Exploring a minibinder for a methylase-associated X1 domain

The target is a methylase-associated X1 domain-containing protein from Bacteroidales: MGNSIVSHTDVSMWPFVFSITEPIPMTFALYIYDNKNPAGGRPNLEYKFNIYVPGQKRGQYSSFDYTEGFPLMVSYSEDYDVYIIYDAEKHTNFKWCANIQSRLEFILDACGGNIATFVKKNNEVLIGITGRHLLEGIIKRLNT

The starting binder has 64 residues: VRLTALNRKDGKPITEAQVNEAEEEARRSGSEEAIEKADDMRGVYYGQASEDLALIALVLLSQQ

Structure prediction before any mutation:
């Protein structure tokens, strides 16, 4: 317990860069976003967030930075304590604040304590987990 | 990686209400300066949330 992380950058440095040694030595760059249910008084089947990277401006297209660590594109749904790990390699040249969506059904599947997976139409595999399984989810991303 | 620090006013976190007000002013005026200000504020607001989430994720990972 607690042996997986051997280094990390200051919390003021975004994206957050951290390294692990188990199960393999590897360095990641964490891009994490707040995944919200859209406002309304009725059940909504979708959650969403707006993607961006440090320094990106309106009208600017950008990509993740692979030079500092393997990018982890992650959203957090506070309502359910669920993290979704996206496939960063499927998200390139994105507009500032482009919408990224996920289904409530998938979030609920992950909420049950299992590592959940879902394959989007573009063959992107989403991995959903609760916070206590976050490292396990990251390792599954690597094997996916 | 310093989005939040570069755009903070007076060192205090930007609230969504402040961003909404700036965006409304941009719509009312149509001014390119007001539009750029509102966009910058929205970016800082989003970056604040990402920093908070990253810190929580670090704590969780350090326990696993």
């Amino acid at each position: 317990m607690g042996n997986s992380i051997v280094s990390h950058t200051d919390v003021s440095m975004w994206p957050f860069v951290f390294s692990i040694t188990e199960p393999i030595p590897m360095t990641f760059a964490l891009y994490i976003y707040d995944n919200k249910n859209p406002a309304g008084g009725r059940p909504n089947l979708e959650y969403k967030f707006n993607i961006y990277v440090p320094g990106q401006k309106r009208g600017q297209y950008s990509s993740f930075d692979y030079t500092e660590g393997f990018p982890l594109m992650v959203s957090y749904s506070e309502d359910y304590d669920v993290y979704i790990i996206y496939d960063a390699e499927k998200h390139t040249n994105f507009k500032w604040c482009a919408n990224i969506q996920s289904r409530l059904e998938f979030i609920l599947d992950a909420c049950g304590g299992n590592i959940a997976t879902f394959v989007k139409k573009n063959n992107e595999v989403l991995i959903g987990i609760t916070g206590r399984h976050l490292l396990e989810g990251i390792i599954k991303r690597l094997n996916t | 990686v310093r989005l939040t620090a570069l755009n903070r006013k007076d060192g205090k976190p930007i609230t969504e209400a402040q961003v909404n007000e700036a965006e409304e002013e941009a719509r009312r005026s149509g001014s390119e300066e007001a539009i750029e200000k509102a966009d910058d504020m929205r970016g800082v607001y989003y970056g604040q949330a990402s920093e908070d989430l990253a810190l929580i994720a670090l704590v969780l990972l350090s326990q696993q």

The binder's third helix lies across target strands and loops, from R58 and W96, past Y52, W14, F16 and I32, to the hydrophobic F18, L134, L135 and I138. Its first helix approaches target S12 and M13. All structures and binding effects here are computed and would need testing by experiment.

Each mutant carries replacements in the binder and is compared with the incumbent, the best design so far.

What does R2→Y do in the first helix, where arginine touches target M13 and hydrogen-bonds to the S12 backbone?

Result: Computed binding is about level. The pose shifts and tyrosine finds no stable partner, suggesting that the arginine's contacts are dispensable.

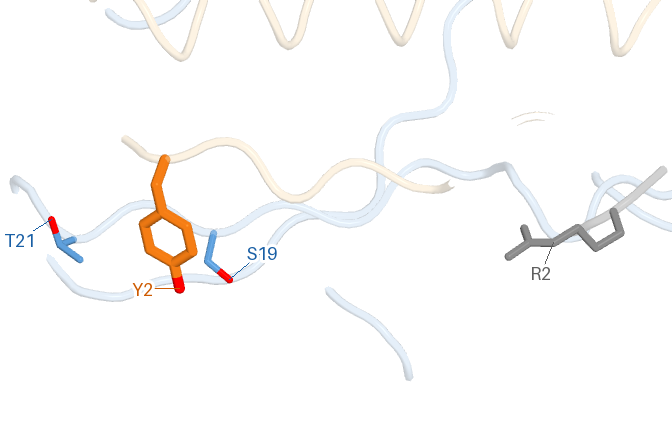
R2→Y near target S19 and T21, with the old side chain gray (overlaid on the new pose), the new one orange and target residues blue. Throughout, dashed lines are the polar contacts of just the one model drawn; the text counts only contacts that most of the models share.

What about R2→F together with L58→Y, replacing a third-helix leucine that rests against target H8 and F16?

Result: The modelled interface holds steady. F2 makes no lasting contact, while Y58 meets target I5, V11 and F16, apparently finding room for its ring.

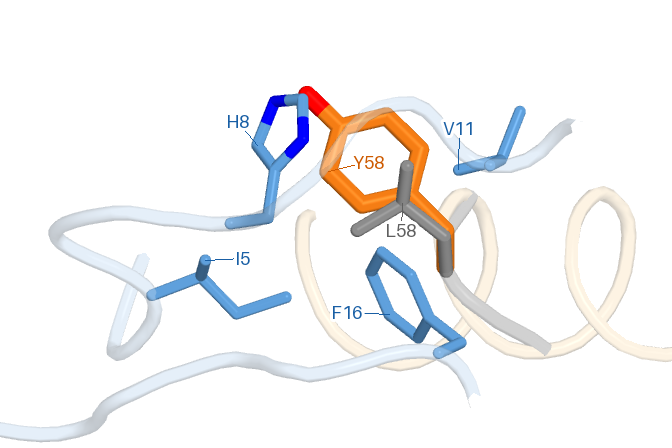
L58→Y with target I5, H8, V11 and F16.

How does L3→Y fare, given that this first-helix leucine only grazes target Y52?

Result: Computed binding hardly moves. Tyrosine reaches target W14 and P54, but binder G47 loses its backbone hydrogen bond to target Y52, perhaps offsetting the gain.

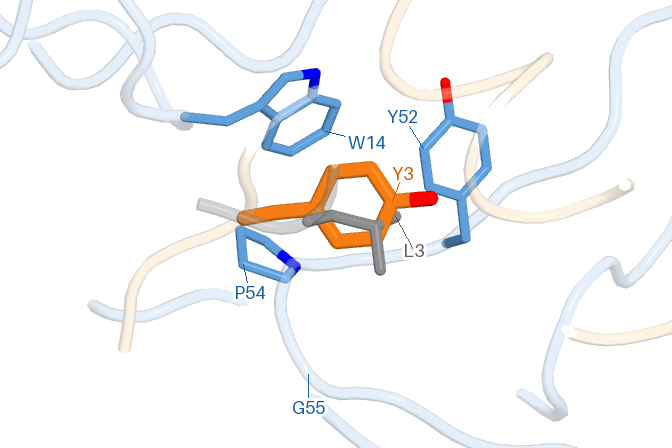
L3→Y with target W14, Y52 and P54.

What follows from D40→S and Y46→L in the third helix? D40 brushes target K57, while Y46 contacts and hydrogen-bonds to target N50 and Y52 and also touches C97.

Result: The modelled interface is about as good as before. The pose shifts and neither new residue keeps a steady partner, so the contacts do not explain the tie.

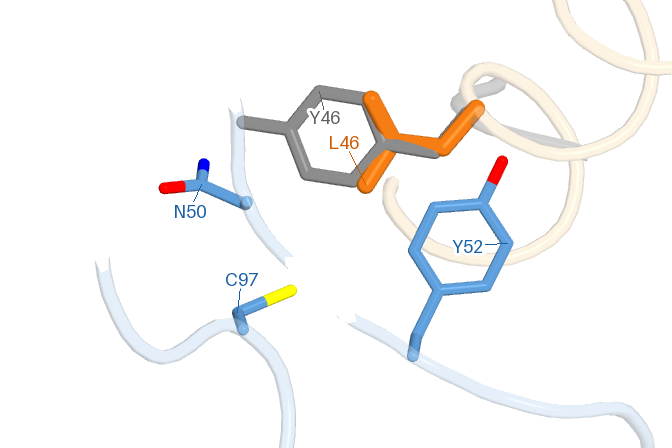
Y46→L with target N50, Y52 and C97.

What happens with S50→E and A54→E, midway along that helix? S50 touches target W14 and hydrogen-bonds to Y52 and the I32 backbone; A54 skims target F16, L30 and I32.

Result: Computed binding goes down sharply, with no reliable placement of the binder. Long, charged side chains probably fit poorly in this largely hydrophobic space, though either replacement could be responsible.

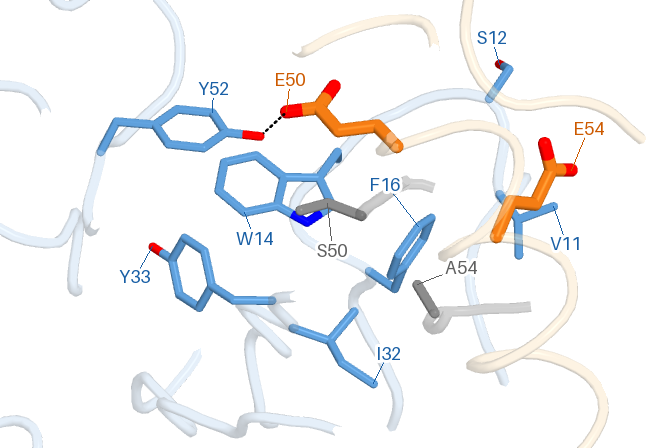
S50→E and A54→E with target W14, F16, I32 and Y52.

How does L53→T play out, where leucine nestles among target I32, Y33, D34 and Y76?

Result: The modelled interface deteriorates. Threonine retains only Y76 and the pose shifts. Shorter and more polar, it likely cannot cover the same surface.

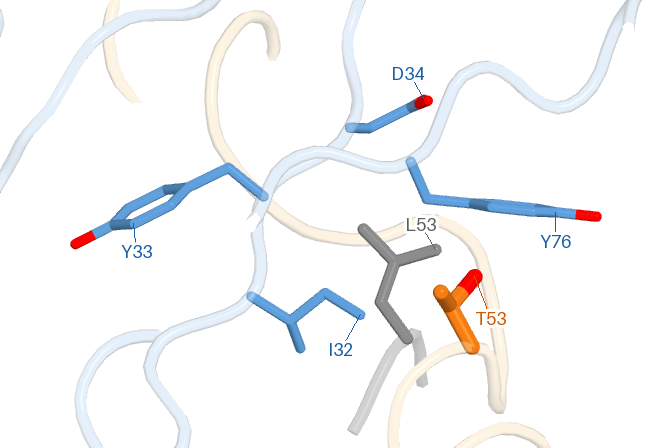
L53→T with target I32, Y33, D34 and Y76.

What comes of E51→Q, at a glutamate that lightly touches target V11 and S12?

Result: Computed binding goes up, and this mutant becomes the incumbent. Glutamine hydrogen-bonds to the target's V11 backbone and lies against V11 and F16, although binder Y46 loses target N50. A neutral amide can donate a hydrogen bond and is easier to bury than a carboxylate, which may explain the gain.

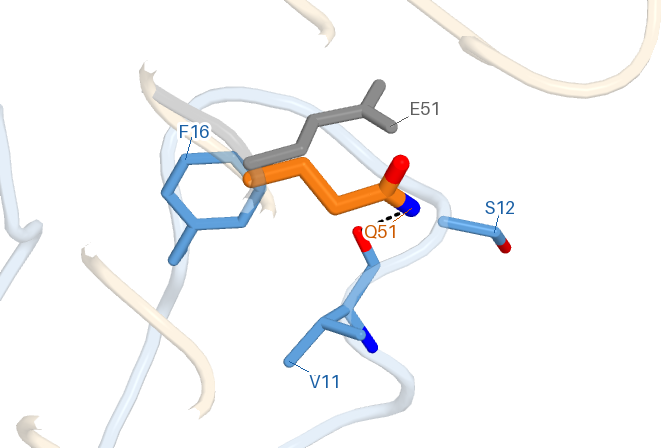
E51→Q with target V11, S12 and F16.

With Q51 in place, what do L53→T and L60→T do? L53 sits against target I32, Y33, D34 and Y76, and L60 against target Y83 and G131.

Result: Computed binding goes down. In a shifted pose, T53 keeps I32 and Y76, while T60 trades Y83 for L134. L53→T was costly alone, so the effect of L60→T remains uncertain.

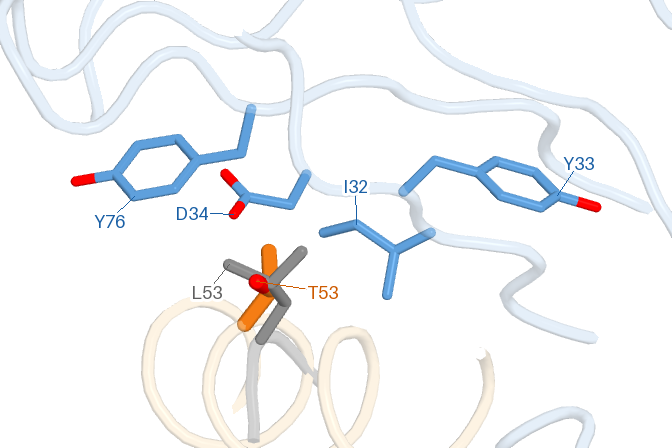
L53→T with target I32, Y33, D34 and Y76.

How do S50→E and A54→E behave in this incumbent, where both old residues touch target F16 and S50 hydrogen-bonds to the target's I32 backbone?

Result: The modelled interface again deteriorates severely, leaving no trustworthy pose. Crowding and buried charge remain the likely causes.

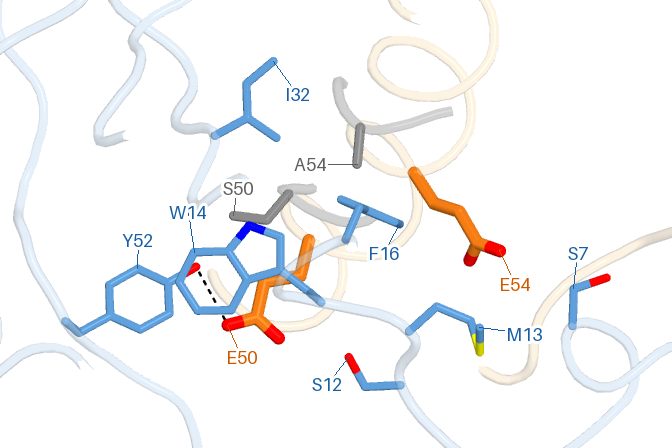
S50→E and A54→E with target W14, F16 and I32.

What about L3→K with Q51→M? L3 now touches target W14 and F16 and forms a backbone hydrogen bond with S12; Q51 contacts target V11 and F16 and bonds to the V11 backbone.

Result: Computed binding is essentially unchanged. K3 bonds backbone to backbone with target W14 and touches P54. M51 gives up the hydrogen bond but lies against target V11, S12 and F16, which may compensate.

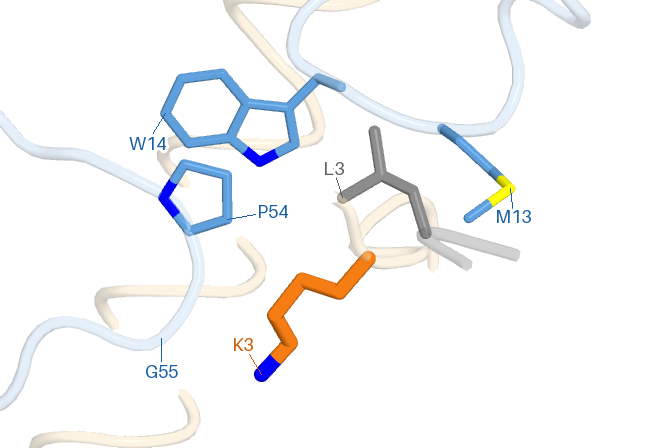
L3→K with target M13, W14 and P54, the old binder overlaid on the new pose.

What is the effect of Y46→N, with the ring currently against target Y52, W96 and C97?

Result: The modelled interface deteriorates. Asparagine keeps only Y52, adding a backbone hydrogen bond to it, and the pose shifts. The ring may help steady this particular design.

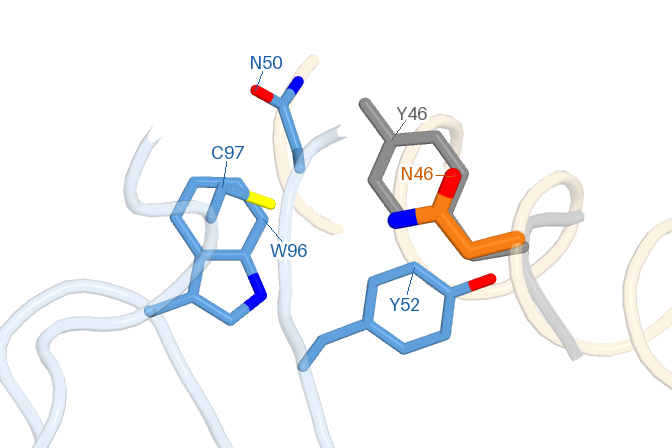
Y46→N with target N50, Y52, W96 and C97.

What do G43→I and G47→N bring? Both third-helix glycines graze target W14, and G47 also skims F16.

Result: The modelled interface improves, making this mutant the incumbent. I43 settles against target Y52 and W96, N47 hydrogen-bonds to Y52, and binder Y46 regains its hydrogen bond to target N50. The new side chains plausibly fill vacant space, and replacing glycine generally stabilizes a helix. Neither is tested alone, so the credit belongs to the pair.

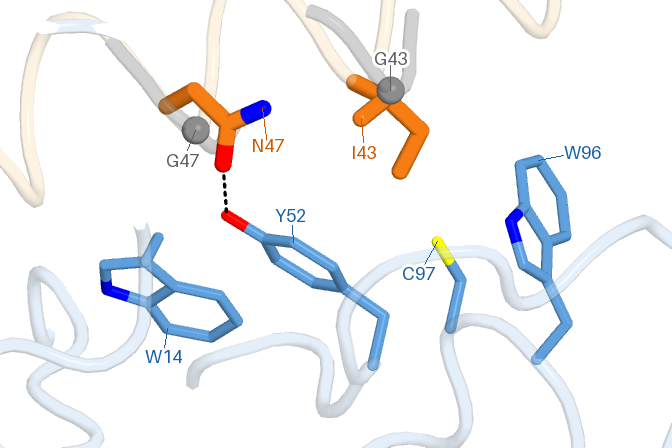
G43→I and G47→N with target W14, Y52, W96 and C97.

How does Y46→N fare beside I43 and N47, with tyrosine now touching target N50, Y52 and C97 and hydrogen-bonding to N50?

Result: Computed binding stays about the same. N46 touches target Y52 and bonds to it through the backbone, while I43 and N47 lose their links to Y52. Binder E16 gains a salt bridge to target K36, and S50 a hydrogen bond to target Y52. These may compensate, so the ring's value seems to depend on context.

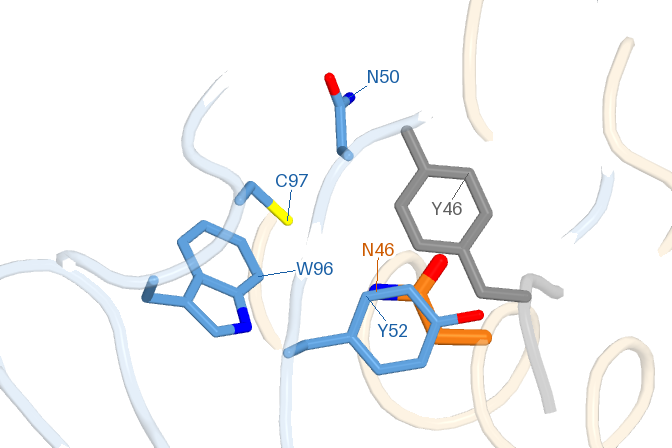
Y46→N with target N50, Y52, W96 and C97.

What happens with D40→E and L61→A? D40 brushes target K57, and L61, near the helix's end, sits among target F18, L134, L135 and I138.

Result: Computed binding goes down steeply. E40 has no stable partner and A61 merely grazes target I5. Vacating the hydrophobic pocket is the likeliest cause, but D40→E may contribute.

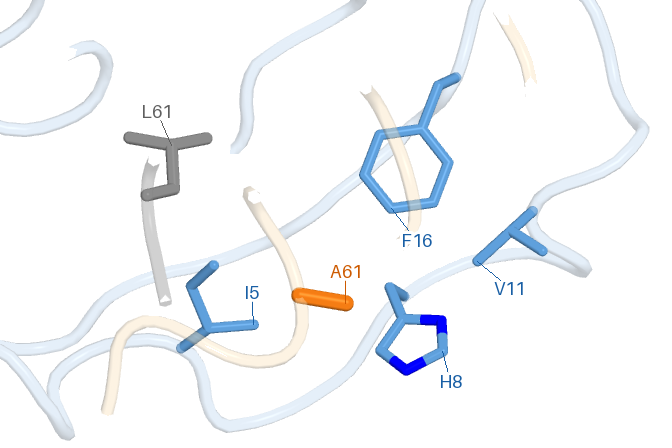
L61→A with target I5, H8, V11 and F16, the old binder overlaid on the new pose.

What does I56→V do, at a third-helix residue that just reaches target Y83?

Result: The modelled interface deteriorates. Valine makes the same faint contact, leaving the loss unexplained.

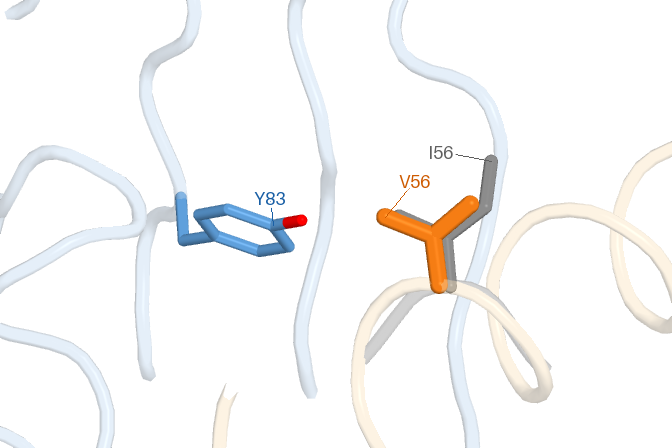
I56→V with target Y83.

And D40→N, which neutralizes the aspartate lying close to target K57?

Result: Computed binding goes down, and asparagine has no steady contact. Lost attraction to K57 is possible, but uncharged S40 was tolerated alongside Y46→L, and charged E40 also lacked a partner, so charge alone is not a clear explanation.

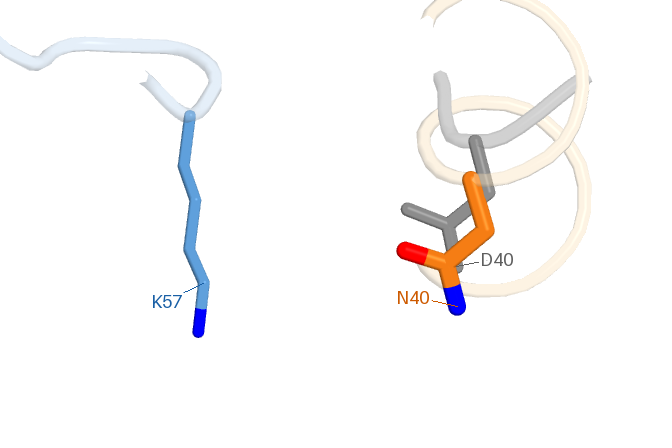
D40→N with target K57.

What does Q51→M do by itself, now that glutamine only lightly touches target V11 and S12?

Result: The modelled interface deteriorates. Methionine meets target W14, the pose shifts, and binder I43 and Y46 lose contact with target Y52 and N50, respectively. Methionine was tolerated earlier alongside L3→K, so the cost may lie in disturbing this design's arrangement.

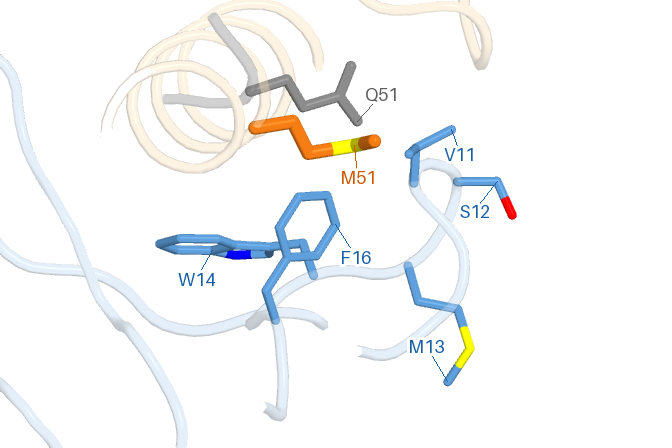
Q51→M with target V11, S12, W14 and F16.

The best design overall carries E51→Q, G43→I and G47→N, and its confidently modelled interface is far better than the starting one: VRLTALNRKDGKPITEAQVNEAEEEARRSGSEEAIEKADDMRIVYYNQASQDLALIALVLLSQQ

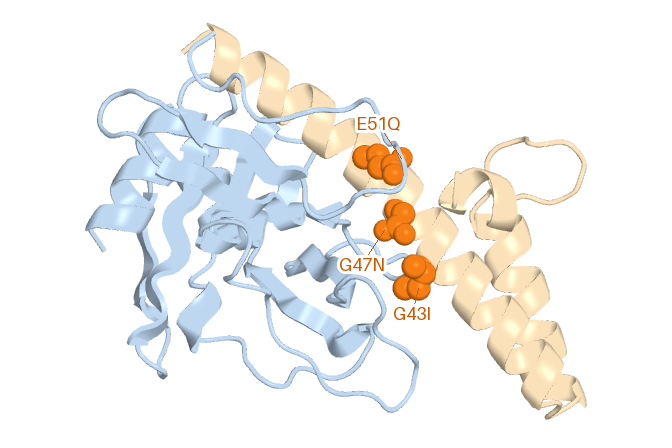
The final complex, with the target pale blue, the binder pale orange and side chains that differ from the start as orange spheres.

For this target, the predictions favor a helix with substantial hydrophobic side chains: L53 against target I32 and Y76, and probably L61 among target F18, L134, L135 and I138. They favor binder I43 paired with the hydrogen-bonding N47 beside target Y52, and neutral, polar glutamine at binder position 51. Binder D39 forms a salt bridge to target R58, and Q64 bonds to the target backbone at G131, L134 and L135, though neither is varied.

The predictions also favor keeping binder S50 and A54 small and uncharged, and retaining D40 and I56 for less evident reasons. Binder positions 2, 3 and 58 appear tolerant, and Y46 matters only in some settings. The changes to avoid most are paired glutamates facing target F16 and I32, and shrinking the leucines at binder positions 53 and, probably, 61.